# Fitting a minibinder to RsmD

A phenylalanine stands out from a strand of RsmD, the bacterial 16S rRNA (guanine(966)-N(2))-methyltransferase. The site around it takes in a helix, neighboring strands and several loops, and facing it is an 89-residue minibinder. Every structure and binding verdict here is computed, not measured.

Target sequence: MRIVAGEFRGRRLHSPRGLRIRPTTDRVREAVFNIIAAEVPGATVLDLFAGTGALGLEAISRGADRAVFVDRDATAVRLLHTNISLCGAEGRARVIHSSAEHALSKLEAERIVFELIFMDPPYGKGDLEKLLPQLHKVARNFATAVAEHHVKEILPSACGPWLRIKERVYGDTAVSFYLNSPVFENPEDMMSEQ

Starting binder: PMEQLRRSGGNLFRTAMQIIIQIFFPPDDDDPGKDGERLAKLQRFNRKNEPKILKLHRLFEENGNKLTDEAEEVAQELFDDAEAMAAEN

A model of the two together, with the target as the first chain:
């Protein structure tokens, strides 16, 4: 698997051996980044099921400011550190070895917010529907969330503040794009208009 | 688009945002190569109009999810700007 574009273009990432980690294909990743291209420059990115880190590293390569990579699997975390080092991206990358839920709680407590969130969990476990209601806690207004899932998994058109913009299908893989339309009350923003 | 909002039986803020996305910035299954451009236009609209969008949300919350005259005016301004921005080159 290779980084498709940007600073790291052509860099080959170490890929998992065995059945525990399913990598996103270069083709699907290219298609996703063609859609979200305008959202990437300067973004703070969250990769909640990072695996090899291909999604978060592609974002950094295309101009994202930084990425937080989350994976619960110790083998994936070792691969993440290797691939981050191969790209020279250590200063723009943070790795959290935990479940997605624990990572969201930690990031919320730190008051870190993201413009771009990737979710590519193991298929068929219901992780996406469980996590979507929680993402707003670490998302900016109008953040984009990208959910990769099997075509047989039906995701909602809306979940809390998350509105599905579109879904695209690539073989047996579907990718759903959500926009955060959250209930934010920021008195300073409202007062600055007056 | 205002008629659709008036007929809504659900959350009016969510409905207003869905109307904006689906009517003015819809996906085009016949031309998926334009998906990036459409998302970029939608996000430019959102950033330009964030204060009005937040005001609309506040109006619905403060008035019990009712389409008051003030909320209707703000929603119409948003729909007008969405239509104008969707028509840009």

Each round makes replacements in the template, the best binder so far.

## The target's helix and strands

The first round changes L to V at position 39, which rests against target I35 and I36, and R to E at position 58, which has no steady partner. Does this leave binding intact? No, it is predicted to impair binding severely. Binder V39 and L42 now meet target I165. The shorter valine may fail to reach the target's helix, though the charge reversal could also matter.

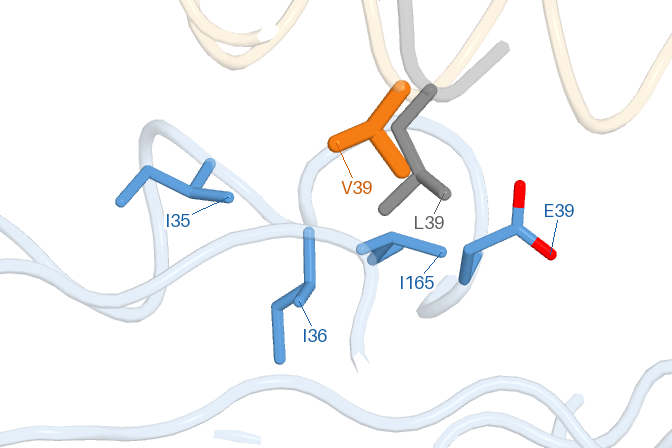
L to V at position 39 near target I35, I36, E39 and I165, with the old side chain gray, the new one orange and target residues blue. In every panel, a dashed line is a polar contact in that particular model; a bond that most other predictions lack is treated as absent in the text.

Next come Q to Y at position 18, which touches target L163, and Q to R at position 43, which hydrogen-bonds to target E39 and the backbone of F142. Is this variant a stronger binder? No, it is modelled as far weaker, with no reliable placement on the target. Arginine could complement a glutamate's charge, but it may not reproduce glutamine's hydrogen-bond geometry.

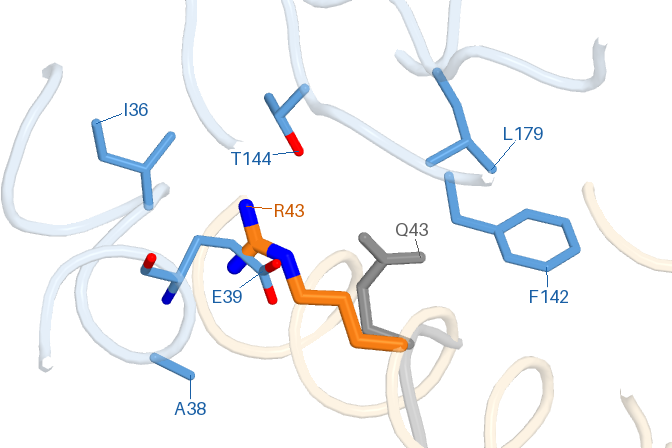
Q to R at position 43, overlaid on the template's pose, near target E39, F142 and T144.

Now take D to W at position 29, L to F at 42, Q to D at 43 and E to V at 50. Besides Q43's bonds, this involves D29's salt bridge to target R168, L42's glancing contact with target L179, and E50's contacts with target N141 and F142. Would binding get stronger? No, it is expected to weaken sharply. No convincing pose emerges, perhaps because polar partners are removed while an acid is placed beside target E39.

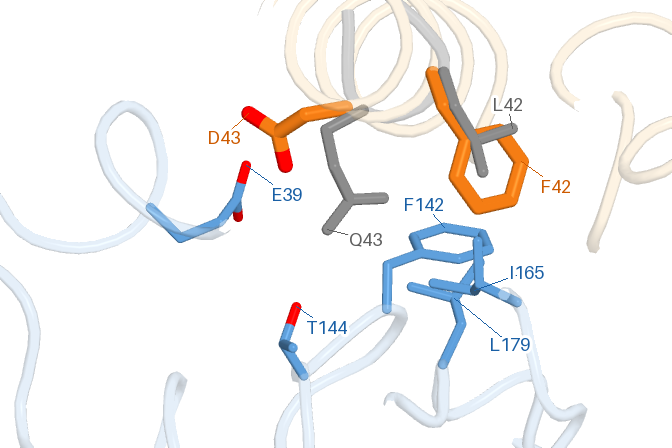
Q to D at position 43 and L to F at 42, overlaid on the template's pose, near target E39, F142 and L179.

This round makes L to F at position 39, beside target I35 and I36, with F to L at 13, P to R at 51 and L to I at 54. Binder F13 grazes target S181, L54 grazes target N141, and P51 has no lasting contact. Can you order this without worrying about binding? No, predicted binding drops. F39 reaches target I36, E39, T144 and I165, while binder I21 loses target L163. The larger ring may shift the fit, so broader contact need not mean a better interface.

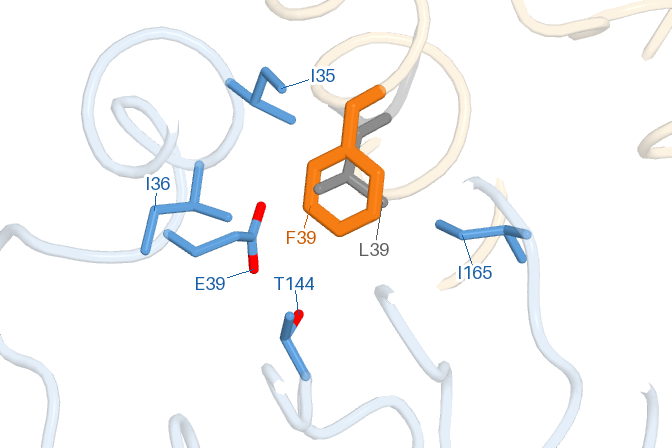
L to F at position 39 among target I35, I36, E39, T144 and I165.

## The basic patch and flanking loops

Binder D35 lies against target I35 and forms salt bridges with target K166 and R168, while I53 leans on target F142. Consider D to L at position 35 and I to K at 53, plus K to D at 55 and R to Y at 58, both without steady contacts. Would binding suffer? Yes, heavily, according to the prediction, which finds no trustworthy pose. Losing an acid at a basic patch and putting a charge against an aromatic ring are both plausible costs.

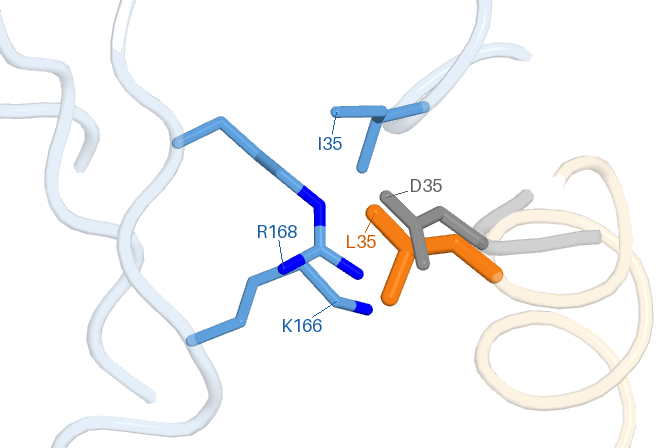
D to L at position 35, overlaid on the template's pose, near target I35, K166 and R168.

Another round changes that bridging D to A at position 35, and L to F at 42, near target L179. It adds K to G at 52 and R to W at 58, neither steadily engaged. Does binding survive intact? No, computed binding falls steeply, and the binder's placement is uncertain. Alanine cannot form salt bridges, and glycine may loosen the binder's third helix.

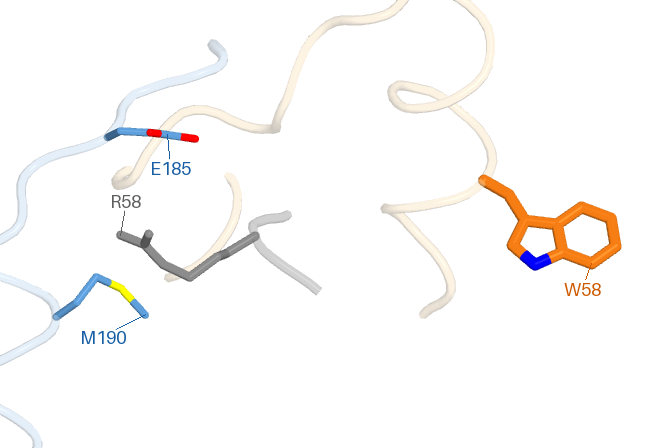
R to W at position 58, overlaid on the template's pose, near target E185 and M190.

Binder R14 touches target L163 and hydrogen-bonds to the backbone of target G160. Here R to G at position 14 joins D to A at 29, the partner of target R168. With them come A to R at 40 and L to F at 54, which brush target A38 and N141 respectively. Is this a stronger binder? No, it is predicted to be much weaker. Without a dependable pose, the removal of the R14 and D29 interactions is only a possible explanation.

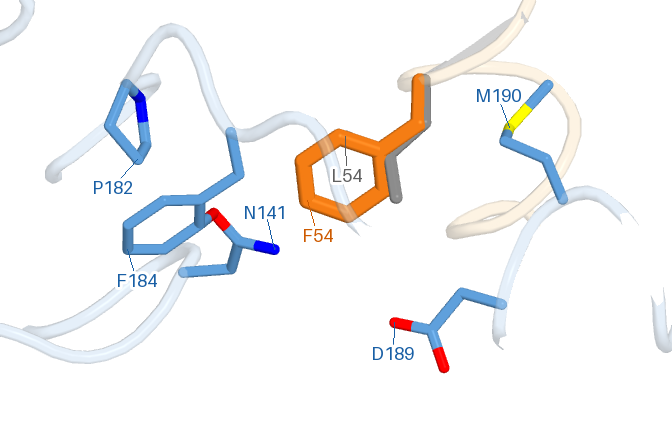
L to F at position 54, overlaid on the template's pose, near target N141, P182 and F184.

Suppose the binder carries A to G at position 40, which skims target A38, and E to Q at 61, which has no regular partner. Would binding strengthen? No, the model has it weakening greatly. G40 still skims target A38, and Q61 just reaches target E185 and N186. These contacts don't explain the loss, although glycine can destabilize a helix.

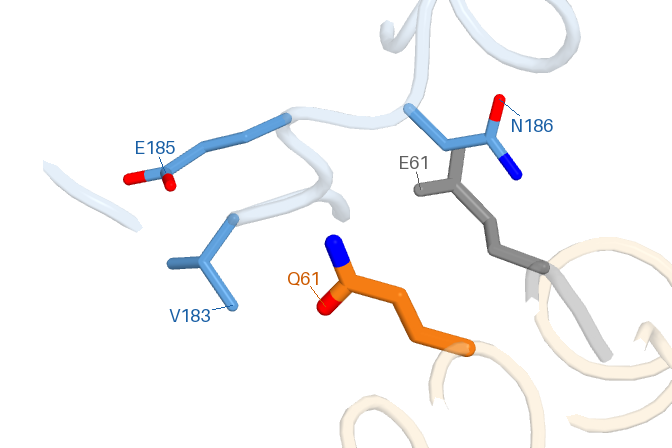
E to Q at position 61 near target V183, E185 and N186.

Next are R to K at position 14, the contact with target G160 and L163, and I to S at 53, which lies on target F142. Can you order this pair and count on keeping binding? No, a large drop is predicted, and no clear pose forms. Lysine keeps the charge but not arginine's shape, and small, polar serine probably covers the ring poorly.

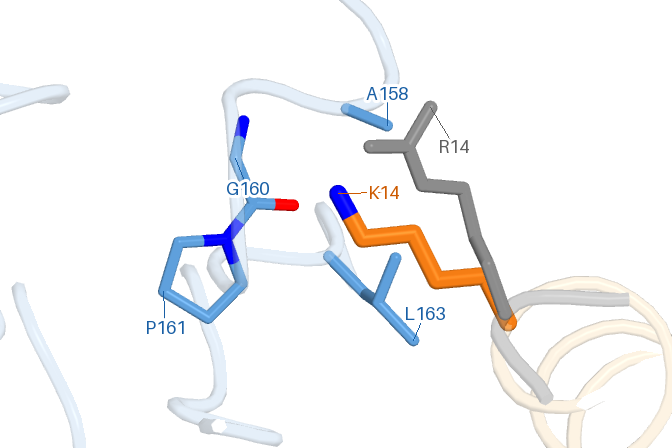
R to K at position 14, overlaid on the template's pose, near target G160 and L163.

Now R to Q at position 14 and Q to E at 18 alter neighbors of target L163. They come with Q to E at the unengaged position 22 and N to L at 46, which touches target F142. Would binding suffer? No, it is expected to hold about steady, so the starting design remains the template. Q14 contacts target L163 and F184, E18 only grazes target L163, and L46 meets target F142 and L179. Binder Q43 trades its hydrogen bond to target E39 for one to T144. Gains and losses may cancel.

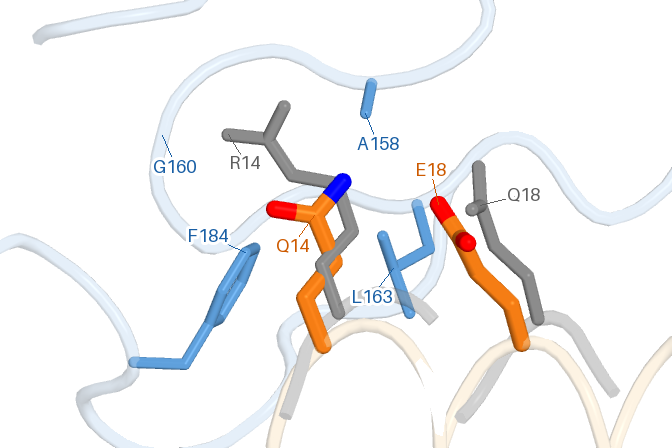
R to Q at position 14 and Q to E at 18 near target G160, L163 and F184.

The following round makes D to Q at position 29, the salt-bridge partner of target R168, and E to I at 61, which lacks a steady contact. Is binding left intact? No, it is badly impaired in the prediction, with no settled pose. Neutral glutamine cannot keep the salt bridge, which may account for part of the loss.

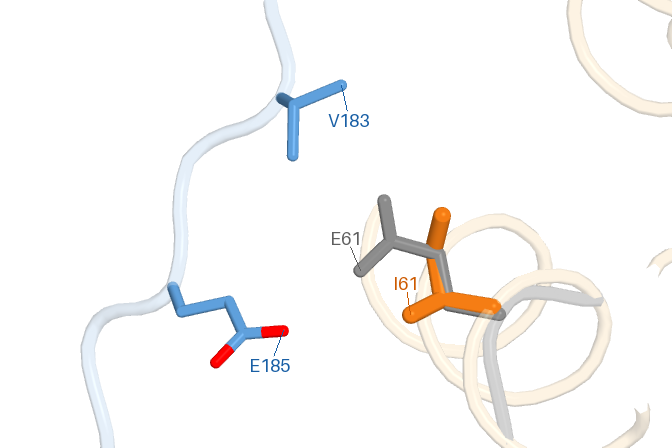
E to I at position 61, overlaid on the template's pose, near target V183 and E185.

## The loop from target P182 to F184

Binder H57 touches target V183, while E73, on the fourth helix, makes no steady contact. With H to L at position 57 and E to A at 73, is the binder stronger? Yes, it is predicted to be stronger, and both replacements enter the template. L57 lies across target P182, V183 and F184. Binder I21 gains target L179, while R14 loses its bond to target G160. Leucine plausibly suits this nonpolar stretch better than histidine, though its effect is not separated from that of A73.

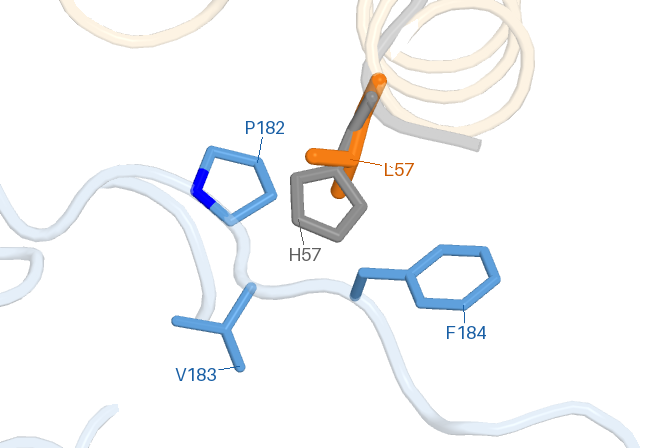
H to L at position 57 against target P182, V183 and F184.

In this template, F13 touches target P182 and E61 touches target F184, while D29 and R47 form salt bridges with target R168 and E39 respectively. Would F to Y at position 13, D to E at 29, R to L at 47 and E to K at 61 strengthen binding? No, modelled binding weakens greatly. Y13 hydrogen-bonds to the backbone of target P182 and K61 stays on target F184, but both salt bridges vanish, and I21 leaves target L163 and L179. Those losses probably outweigh the new bond.

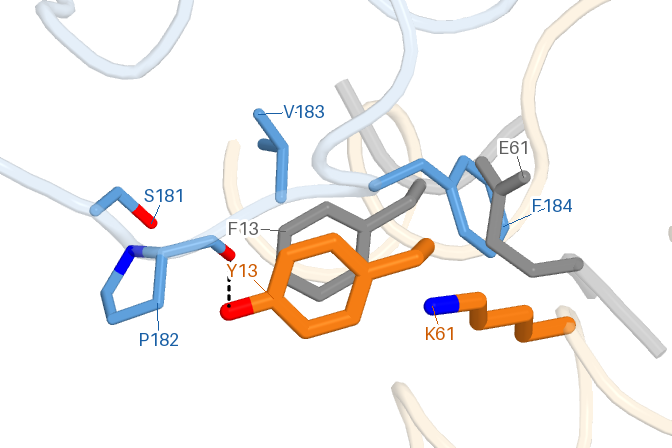
F to Y at position 13 and E to K at 61 near target P182, V183 and F184.

Then come M to I at position 2, which has no steady target contact, and E to A at 61, beside target F184. Can you order these without risking binding? No, predicted binding falls a long way. A61 still touches target F184, and binder R14 and Q43 gain hydrogen bonds to target G160 and T144. Binder I21 again loses target L163 and L179, which may matter, though neither replacement obviously explains it.

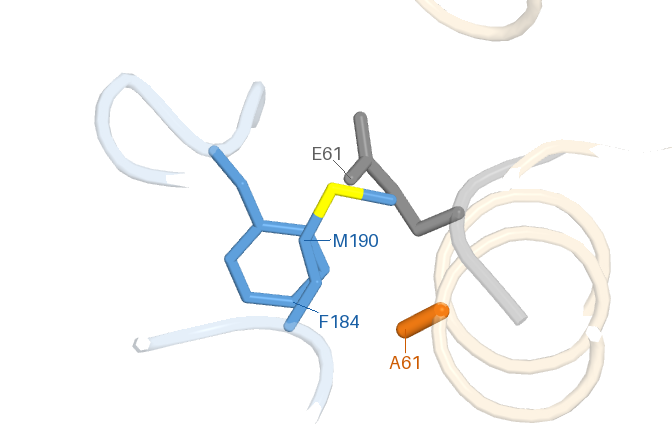
E to A at position 61 near target F184 and M190.

## Around target L163 and F142

This round combines R to Q at position 14, on target L163, with E to A at 61, on target F184. It adds N to D at 11 and F to H at 45, neither in steady contact. Would binding suffer? No, it is predicted to improve greatly, and all four replacements join the template.

Q14 and A61 keep those partners, and D11 and H45 stay unengaged. Elsewhere, binder F25 gains target I165, and D30 forms salt bridges with target K166 and R168 as D35 releases target K166. The benefit may come indirectly, from a repositioned binder loop. No single replacement earns the credit: Q14 also appears in a neutral round and A61 in a losing one.

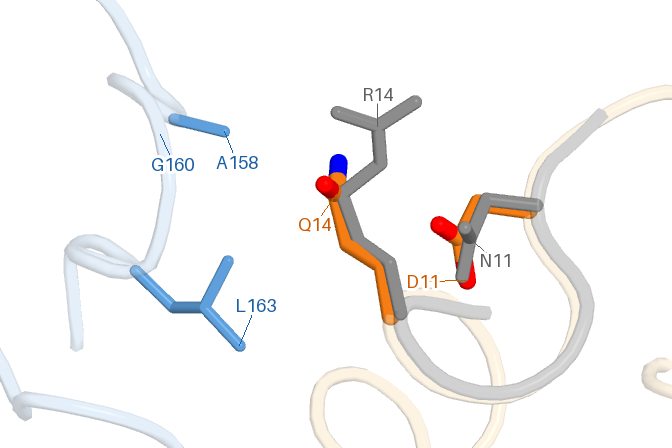
R to Q at position 14 and N to D at 11 near target A158, G160 and L163.

Binder I21 now nestles among target L163, I165 and L179. D30 pairs with target K166 and R168, P32 touches target R168, and L54 touches target P182. Do I to V at position 21, D to S at 30, P to K at 32 and L to V at 54 leave binding intact? No, computed binding is far poorer, with no credible pose. Shorter nonpolar side chains and a more positive charge facing the basic patch could both contribute.

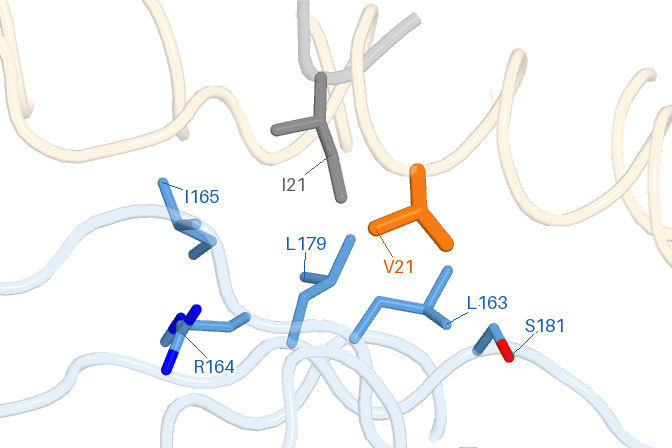
I to V at position 21, overlaid on the template's pose, near target L163, I165 and L179.

Binder E50 hydrogen-bonds to target N141 and lies against target F142, while L54 rests on target P182. Do E to L at position 50 and L to S at 54 give a stronger binder? No, a much weaker one is predicted, and its pose is unresolved. Leucine's side chain cannot hydrogen-bond and serine offers little nonpolar surface, so either could be responsible.

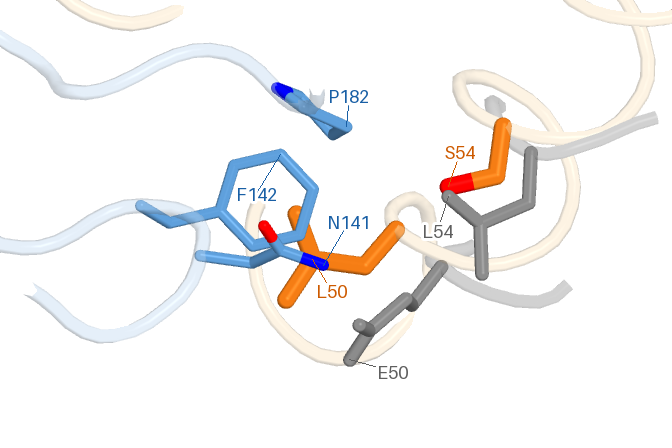
E to L at position 50 and L to S at 54, overlaid on the template's pose, near target N141, F142 and P182.

## The whole interface

The best design carries N to D at position 11, R to Q at 14, F to H at 45, H to L at 57, E to A at 61 and E to A at 73. Its interface is modelled with confidence, and its predicted binding is far better than the starting binder's.

Final binder: PMEQLRRSGGDLFQTAMQIIIQIFFPPDDDDPGKDGERLAKLQRHNRKNEPKILKLLRLFAENGNKLTDEAEAVAQELFDDAEAMAAEN

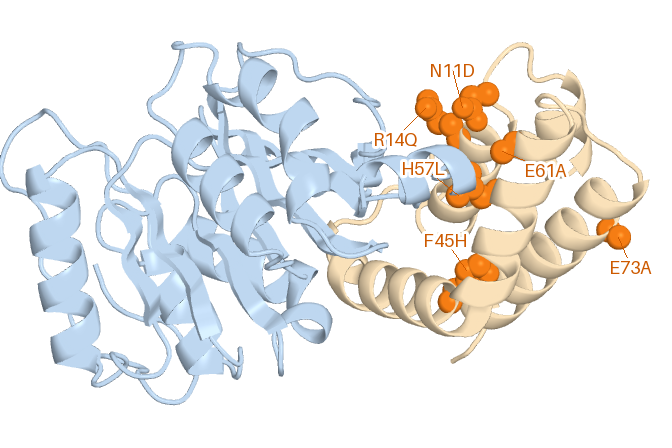
The final complex, with the target pale blue, the binder pale orange and side chains that differ from the start as orange spheres.

The predictions favor nonpolar side chains on the target's nonpolar patches: binder L39 on target I35 and I36, I21 and F25 around target I165, I53 on target F142, and L54 and L57 along the target loop from P182 to F184. They also favor acids at binder positions 29, 30 and 35, near target K166 and R168. Polar partners complete the fit, with binder Q43 and R47 at target E39, and E50 at target N141. Position 14 accepts glutamine.

The predictions disfavor variants that strip those acids, resize L39, swap Q43 for a charged residue, make position 53 or 54 polar, or put glycine in a helix. Because every round combines replacements, these preferences describe combinations more firmly than any one residue.